Side-chain swaps in a minibinder against Caffeine-induced death protein 2

The starting design is a 64-residue minibinder that finds no well-defined position on its target, Caffeine-induced death protein 2 from Mortierellaceae. All structures and binding effects here come from computation, and none has been measured.

The target sequence, possibly one domain of the protein: MPAIAETTCYNLSKFRATMKSFRVLDDNIMLRLNETNTHAEAACASFFNELVAAYQKRDASIKFCLETMDKNIAVKKEKLYQDPDDYTLKDSIMTDESKRQIIANESVVEDIVRGRSLKAFQEKCALFDLPGDMQEFLDKRHG

The starting binder: GIKVFIIKFKFEFPGLEIYIINFMYYDKEDGEDEMTIWIVIVVETDKDGNITITITITEKRRHR

In silico complex, binder last:
């Protein structure tokens, strides 16, 4: 079930505001970690589960918007194929593709934000074993 | 044709700014070839006021 409405995917101000609201944990990562008893394994596990849930929500939102936009663009391109001189439709497609690119840029932002959050988490919860795929993500981005 | 988008991200936690610049190129006849160039600029300021700027350029060709 998407956490973001299709109409929001096409309203880039709302899309970015919604994604920002889903990043509150990341935006406040140090304050939240400082409030956590990071010597307790259960507290670190609970914090990590919050991070994963936030990441999954943001991933699903970006994926939903990109897939929805791709379907709508494909329908318009099929119509344009039937009438190649429909310049209004051609302009509409170009607009949609521009909006799609801005949604796609969110994935670049996500990679940077998550790297910083996971690094901060790992430094504070030093005894917590990250799942292998997340450890690999941090190792590749560490620089 | 070429379209350029510049998007700035500023986070509530100070010391991180991300700028994304996209160049989208279409073949002028029908746009069957699309190339996107992403320029990602990350500006980090540490607690001592030191500034680090990282620039990453990525090219992606999307077949339509």
């Amino acid at each position: 079930m998407p956490a973001i409405a299709e109409t929001t995917c096409y309203n880039l101000s709302k899309f970015r505001a919604t994604m920002k609201s889903f990043r509150v944990l990341d935006d406040n990562i140090m304050l939240r970690l400082n409030e956590t008893n990071t010597h307790a394994e259960a507290a670190c596990a609970s914090f990590f589960n919050e991070l994963v849930a936030a990441y999954q929500k943001r991933d699903a939102s970006i994926k939903f918007c990109l897939e929805t936009m791709d379907k709508n663009i494909a329908v318009k391109k099929e119509k344009l194929y039937q009438d190649p001189d429909d310049y209004t439709l051609k302009d509409s497609i170009m607009t949609d593709e521009s909006k799609r690119q801005i949604i796609a840029n969110e994935s670049v932002v996500e990679d940077i934000v998550r790297g910083r959050s996971l690094k901060a988490f790992q430094e504070k919860c030093a005894l917590f074993d990250l799942p292998g795929d997340m450890q690999e993500f941090l190792d590749k981005r560490h620089g | 044709g070429i379209k350029v988008f510049i998007i700035k991200f500023k986070f509530e936690f100070p010391g991180l700014e991300i700028y994304i610049i996209n160049f989208m190129y279409y073949d002028k006849e029908d746009g069957e070839d699309e190339m996107t160039i992403w320029i990602v600029i990350v500006v980090e300021t540490d607690k001592d006021g030191n500034i680090t700027i990282t620039i990453t350029i990525t090219e992606k060709r999307r077949h339509r």

Each mutant is made from the parent sequence, meaning the best design so far, and compared with it. Residues belong to the binder unless marked as the target's.

Problem. L16, on the second strand, has no reliable contacts while the binder's position is uncertain. Is predicted binding lower or higher after L16D?

Solution. Lower, so the swap is dropped. The mutant cannot be placed reliably either, so contacts offer no explanation. Aspartate's poor fit to strands may play a part.

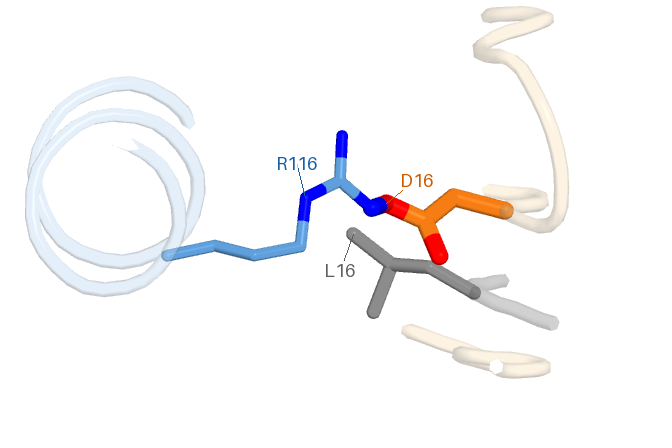
L16D is shown with target R116, the old side chain in gray, the new in orange and the target in blue. Each close-up shows one of several predicted models, with close polar atoms joined by dashes; the text follows the consensus of the predictions, so the two can differ.

Problem. F9, on the first strand, also has no assignable partner. After F9Q, is the binder expected to bind more or less avidly?

Solution. Far more avidly, it seems, and F9Q enters the parent sequence. The binder now settles against a helical surface, where Q9 rests on target I102 and hydrogen-bonds to target N105. Glutamine's amide can make a directional bond that phenylalanine cannot, which probably helps fix the alignment.

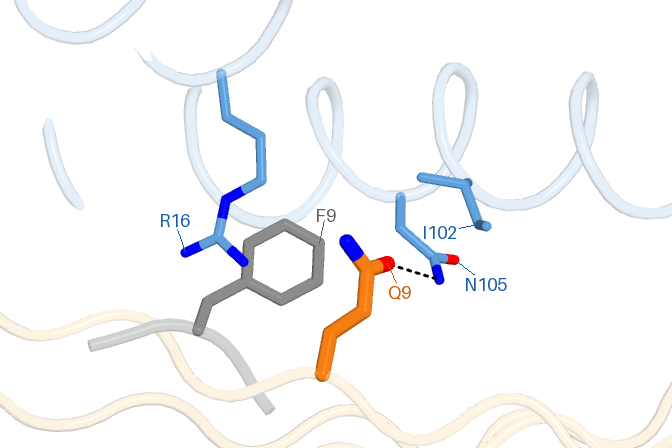
F9Q is shown with target R16, I102 and N105, the old binder overlaid on the new pose.

Problem. On the second strand, L16 lies against target I112 and R116, and M24 against target E97, S98 and Q101. Where does the L16E, M24L mutant land relative to the parent sequence?

Solution. Below it in the predictions, and neither swap is kept. E16 only grazes leucine's former partners, and L24 retains just target Q101. I18 also loses target V109, and V42 loses target I112. A charge probably suits this nonpolar patch poorly, while leucine lacks methionine's reach; either could contribute.

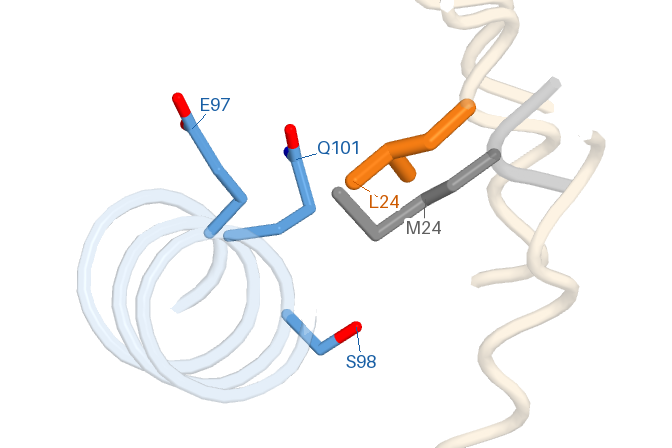
M24L is shown with target E97, S98 and Q101.

Problem. F13, on the first strand, contacts target R23, V109 and V113, while loop residue P14 makes a backbone hydrogen bond to target R116. Can you tell whether the F13D, P14Y mutant is predicted to bind more tightly or more loosely?

Solution. Far more loosely, so the parent sequence stands. D13 forms a salt bridge with target K20 and a backbone hydrogen bond to target R116. Y14 hydrogen-bonds to target D27 and covers target V109 and V113. The binder shifts, giving L16 and I18 new contacts but separating K3 from target D91 and M94, and I7 from target S98. The new polar bonds apparently fail to repay the lost phenylalanine packing and the disturbed first strand.

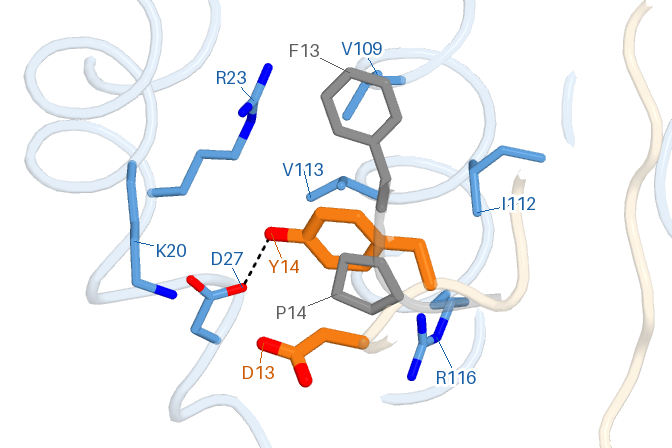
F13D and P14Y are shown with target K20, R23, D27, V109, I112, V113 and R116, the old binder overlaid on the new pose.

Problem. Loop residue E32 has no lasting contact with the target. Would you expect E32L to bind less or more avidly than the parent sequence?

Solution. About equally avidly, by prediction, and the swap is set aside. L32 finds no regular partner either, which may be why removing the charge matters little.

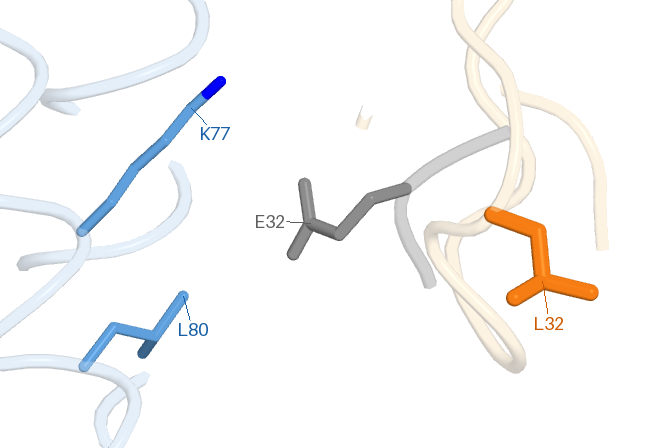
E32L is shown with target K77 and L80.

Problem. L16 rests on target I112 and R116, and I20, on the same strand, on target N105 and V108. Is computed binding lower or higher after L16E with I20Q?

Solution. Much lower, and both swaps are dropped. The binder no longer has a dependable position. Making both side chains polar probably breaks up a hydrophobic strip. The fall exceeds that of L16E with M24L, hinting that I20 matters, though I20Q is not tested alone.

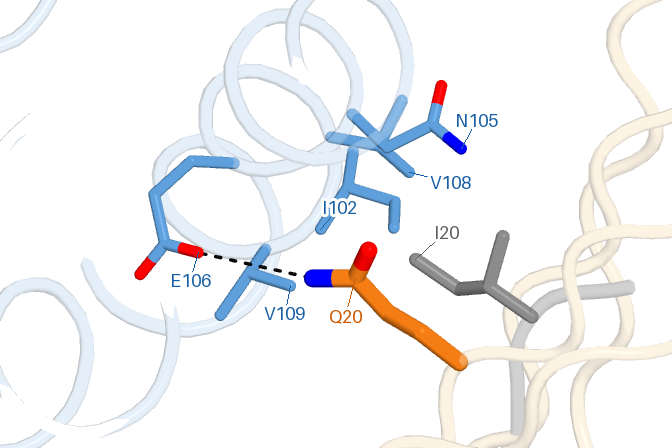
I20Q is shown with target I102, N105, E106, V108 and V109.

Problem. Loop residues D30 and D33 do not consistently touch the target. After D30S with D33L, is the binder predicted to bind more or less avidly?

Solution. More avidly, it seems, and both swaps join the parent sequence. S30 brushes target K90 and L33 brushes target E97, while R62 loses its salt bridge to target E97. Such light contacts hardly explain the gain. Shedding negative charge near the target's acidic D91 and E97 may help, but neither swap can be credited separately.

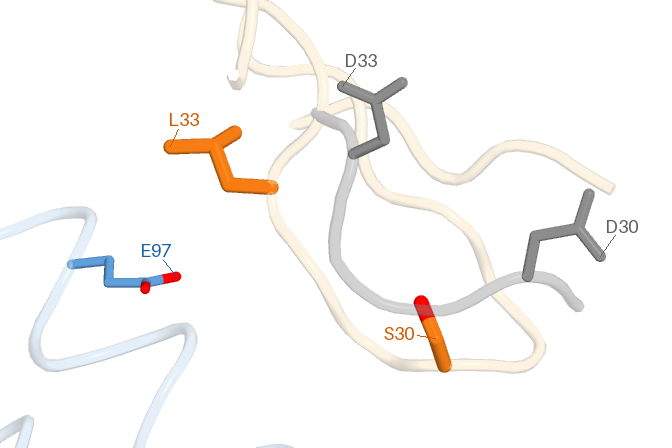
D30S and D33L are shown with target E97, the old binder overlaid on the new pose.

Problem. Loop residue E32 now just reaches target K77. Where does E32Y land relative to the parent sequence?

Solution. On par in the predictions, so E32 stays. Y32 makes no persistent contact. As with leucine here, a less polar side chain seems to find nothing to settle against.

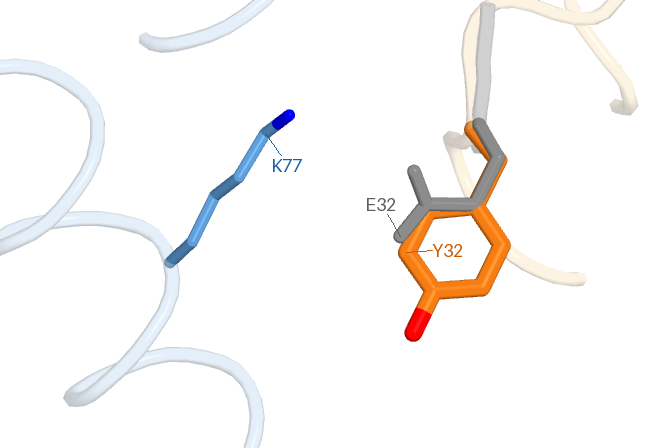
E32Y is shown with target K77.

Problem. On the second strand, I18 contacts target V109 and I112, while N22 leans on target Q101 and hydrogen-bonds to target N105. Can you tell whether I18V with N22E is expected to bind more tightly or more loosely?

Solution. Neither; predicted binding is similar, and the pair is not kept. The shorter V18 holds only target I112. E22 still leans on target Q101 and hydrogen-bonds to both it and target N105. Elsewhere, Q9 gains a bond to the backbone of target I102 and I7 loses target S98, among other changes. Gains and losses may cancel.

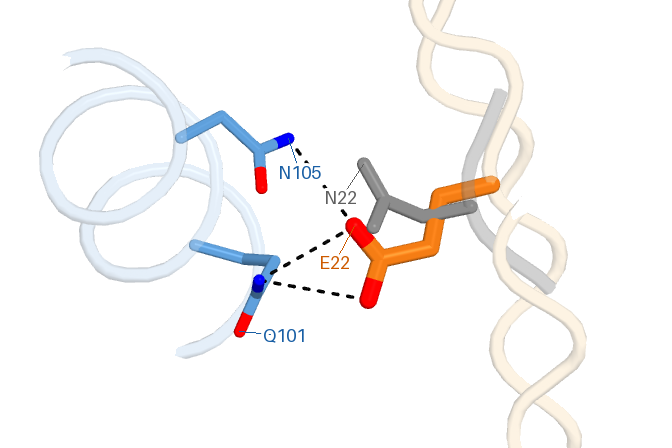
N22E is shown with target Q101 and N105.

Problem. K3, on the first strand, lightly touches target D91 and M94, and loop residue K28 skims target K90. Would you expect K3S with K28V to bind less or more avidly?

Solution. About equally avidly, as modelled, and both lysines stay. Neither new residue keeps hold of the target, and F5 moves from target M94 to target S98. The lysines' faint contacts probably contribute little.

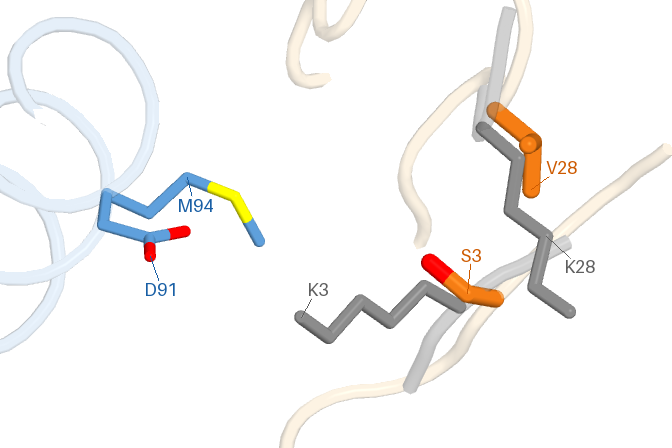
K3S and K28V are shown with target D91 and M94.

Problem. Loop residue E29 has a backbone hydrogen bond to target K90. W38, on the third strand, lies on target Q101 and hydrogen-bonds to target N105. Is predicted binding lower or higher after E29W with W38R?

Solution. Neither; it is essentially the same, and the parent sequence stands. W29 preserves the backbone bond, while R38 trades tryptophan's contacts for target V108. Arginine's long carbon stem may supply adequate replacement packing.

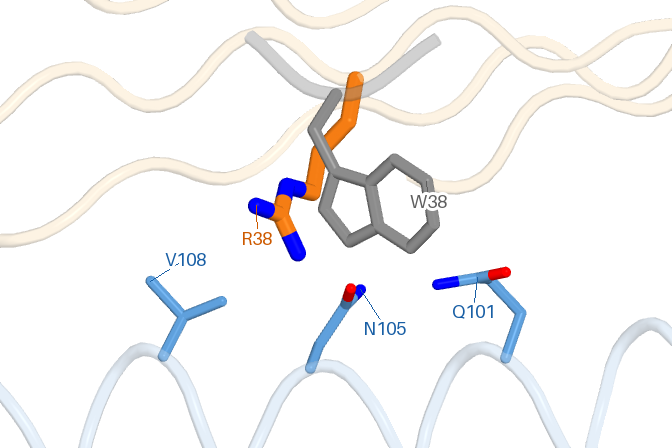
W38R is shown with target Q101, N105 and V108.

Problem. F13 sits against target R23, V109 and V113, and E29 has its backbone bond to target K90. After F13W with E29G, is the binder expected to bind more or less avidly?

Solution. Apparently neither; computed binding looks unchanged, and neither swap is carried forward. W13 keeps target V109 and V113, loses target R23 and hydrogen-bonds to target D27. Another aromatic ring seems able to cover the valines. G29 retains the backbone bond, which needs no side chain from the binder.

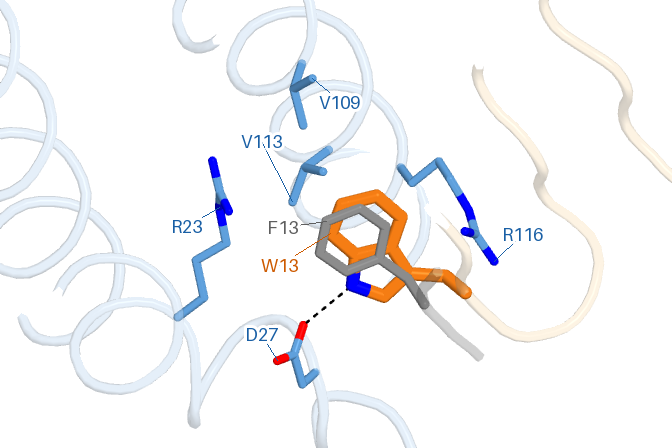
F13W is shown with target R23, D27, V109, V113 and R116.

Problem. Loop residue K28 makes glancing contact with target K90. Where does K28T land relative to the parent sequence?

Solution. On par, by prediction, so K28 remains. T28 meets target K90 just as lightly, suggesting that this position is too peripheral for its charge to matter.

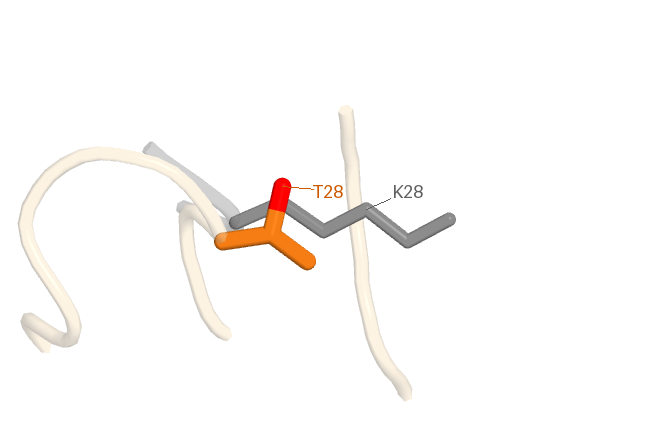
K28T is shown, with no target residue near enough to draw.

Problem. I7, on the first strand, nestles against target S98, Q101 and I102, while E44, on the third, grazes target R116. Can you tell whether I7L with E44L is predicted to bind more tightly or more loosely?

Solution. Neither; it is expected to bind about as well, and is set aside. Both leucines keep their predecessors' contacts, and Y26 gains packing against target E97. Position 7 seems to accept either of these equally sized aliphatic side chains.

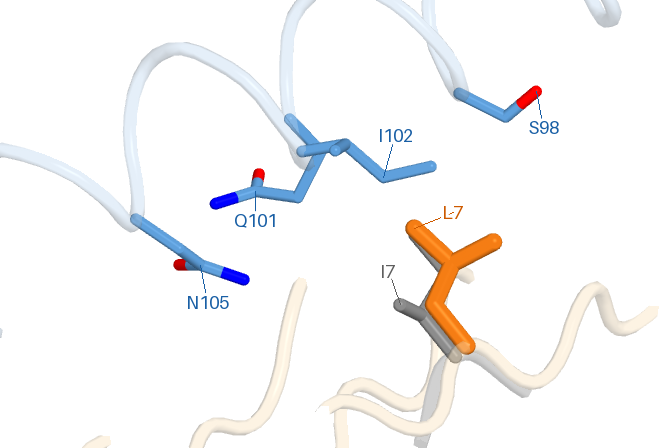
I7L is shown with target S98, Q101, I102 and N105.

Problem. F11, on the first strand, contacts target R16 and V109, while W38 rests on target Q101 and bonds to target N105. Would you expect F11Y with W38M to bind less or more avidly?

Solution. About equally avidly in the predictions, leaving the parent sequence unchanged. Y11 keeps the ring's contacts and adds a hydrogen bond to target E106, while M38 contacts target V108 in place of tryptophan's partners. The new bond may merely replace one to water, or offset a loss at position 38.

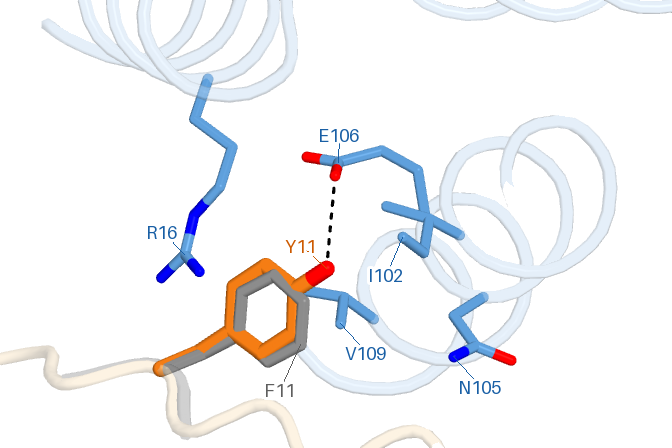
F11Y is shown with target R16, I102, N105, E106 and V109.

Problem. F5, on the first strand, presses against target M94, and W38 still meets target Q101 and N105. Is computed binding lower or higher after F5I with W38Q?

Solution. Higher, and both swaps are kept. I5 stays on target M94, while Q38 keeps the hydrogen bond to target N105 but gives up target Q101. These contacts do not account for the gain. Isoleucine favors strands, and glutamine offers the bond with less bulk, so either or both might improve the fit.

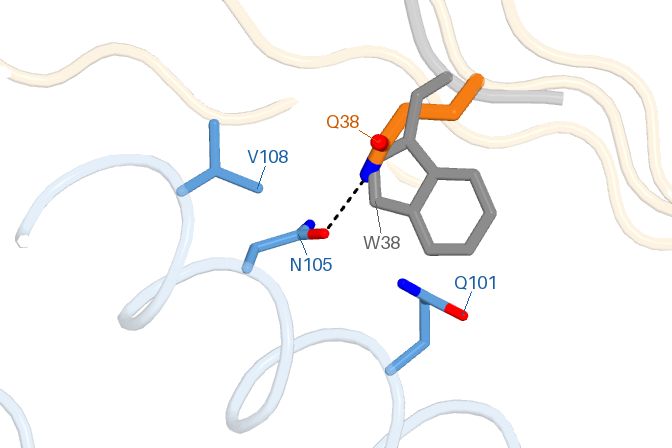
W38Q is shown with target Q101, N105 and V108.

The best design overall carries F5I, F9Q, D30S, D33L and W38Q. It has a well-defined modelled interface and is predicted to bind far better than the start.

Its sequence: GIKVIIIKQKFEFPGLEIYIINFMYYDKESGELEMTIQIVIVVETDKDGNITITITITEKRRHR

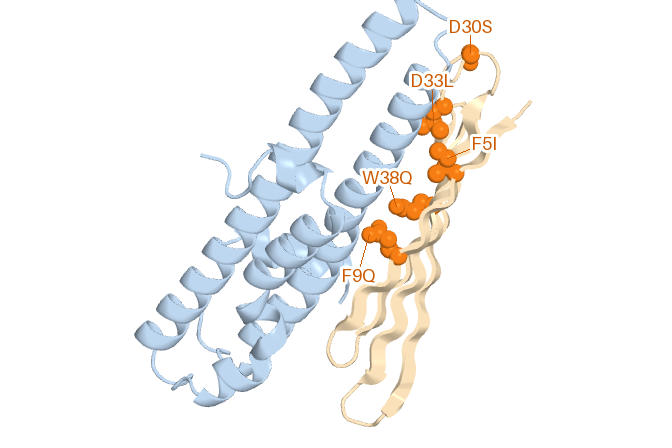
The whole final complex is shown with the target in pale blue, the binder in pale orange and side chains that differ from the start as orange spheres.

Against this target, the predictions favor strands that lay nonpolar side chains along the helical face running from target M94 to R116. That means aliphatic residues at binder positions 5, 7, 16, 18 and 20 and aromatic rings at 11 and 13, supported by M24, Y26, V40 and V42. Around target N105 they favor hydrogen-bonding partners, above all glutamine at 9, the only swap to produce a large gain alone. N22 and Q38 also bond there, although those positions tolerate alternatives.

In the loop, the predictions favor serine at 30 with leucine at 33 over the aspartates, and are largely indifferent to the swaps tried at 28, 29 and 32. They disfavor acidic residues at 16, especially alongside a polar residue at 20, and the pairing of aspartate at 13 with tyrosine at 14. The target's V108, V109, I112 and V113 appear best served by staying under nonpolar cover.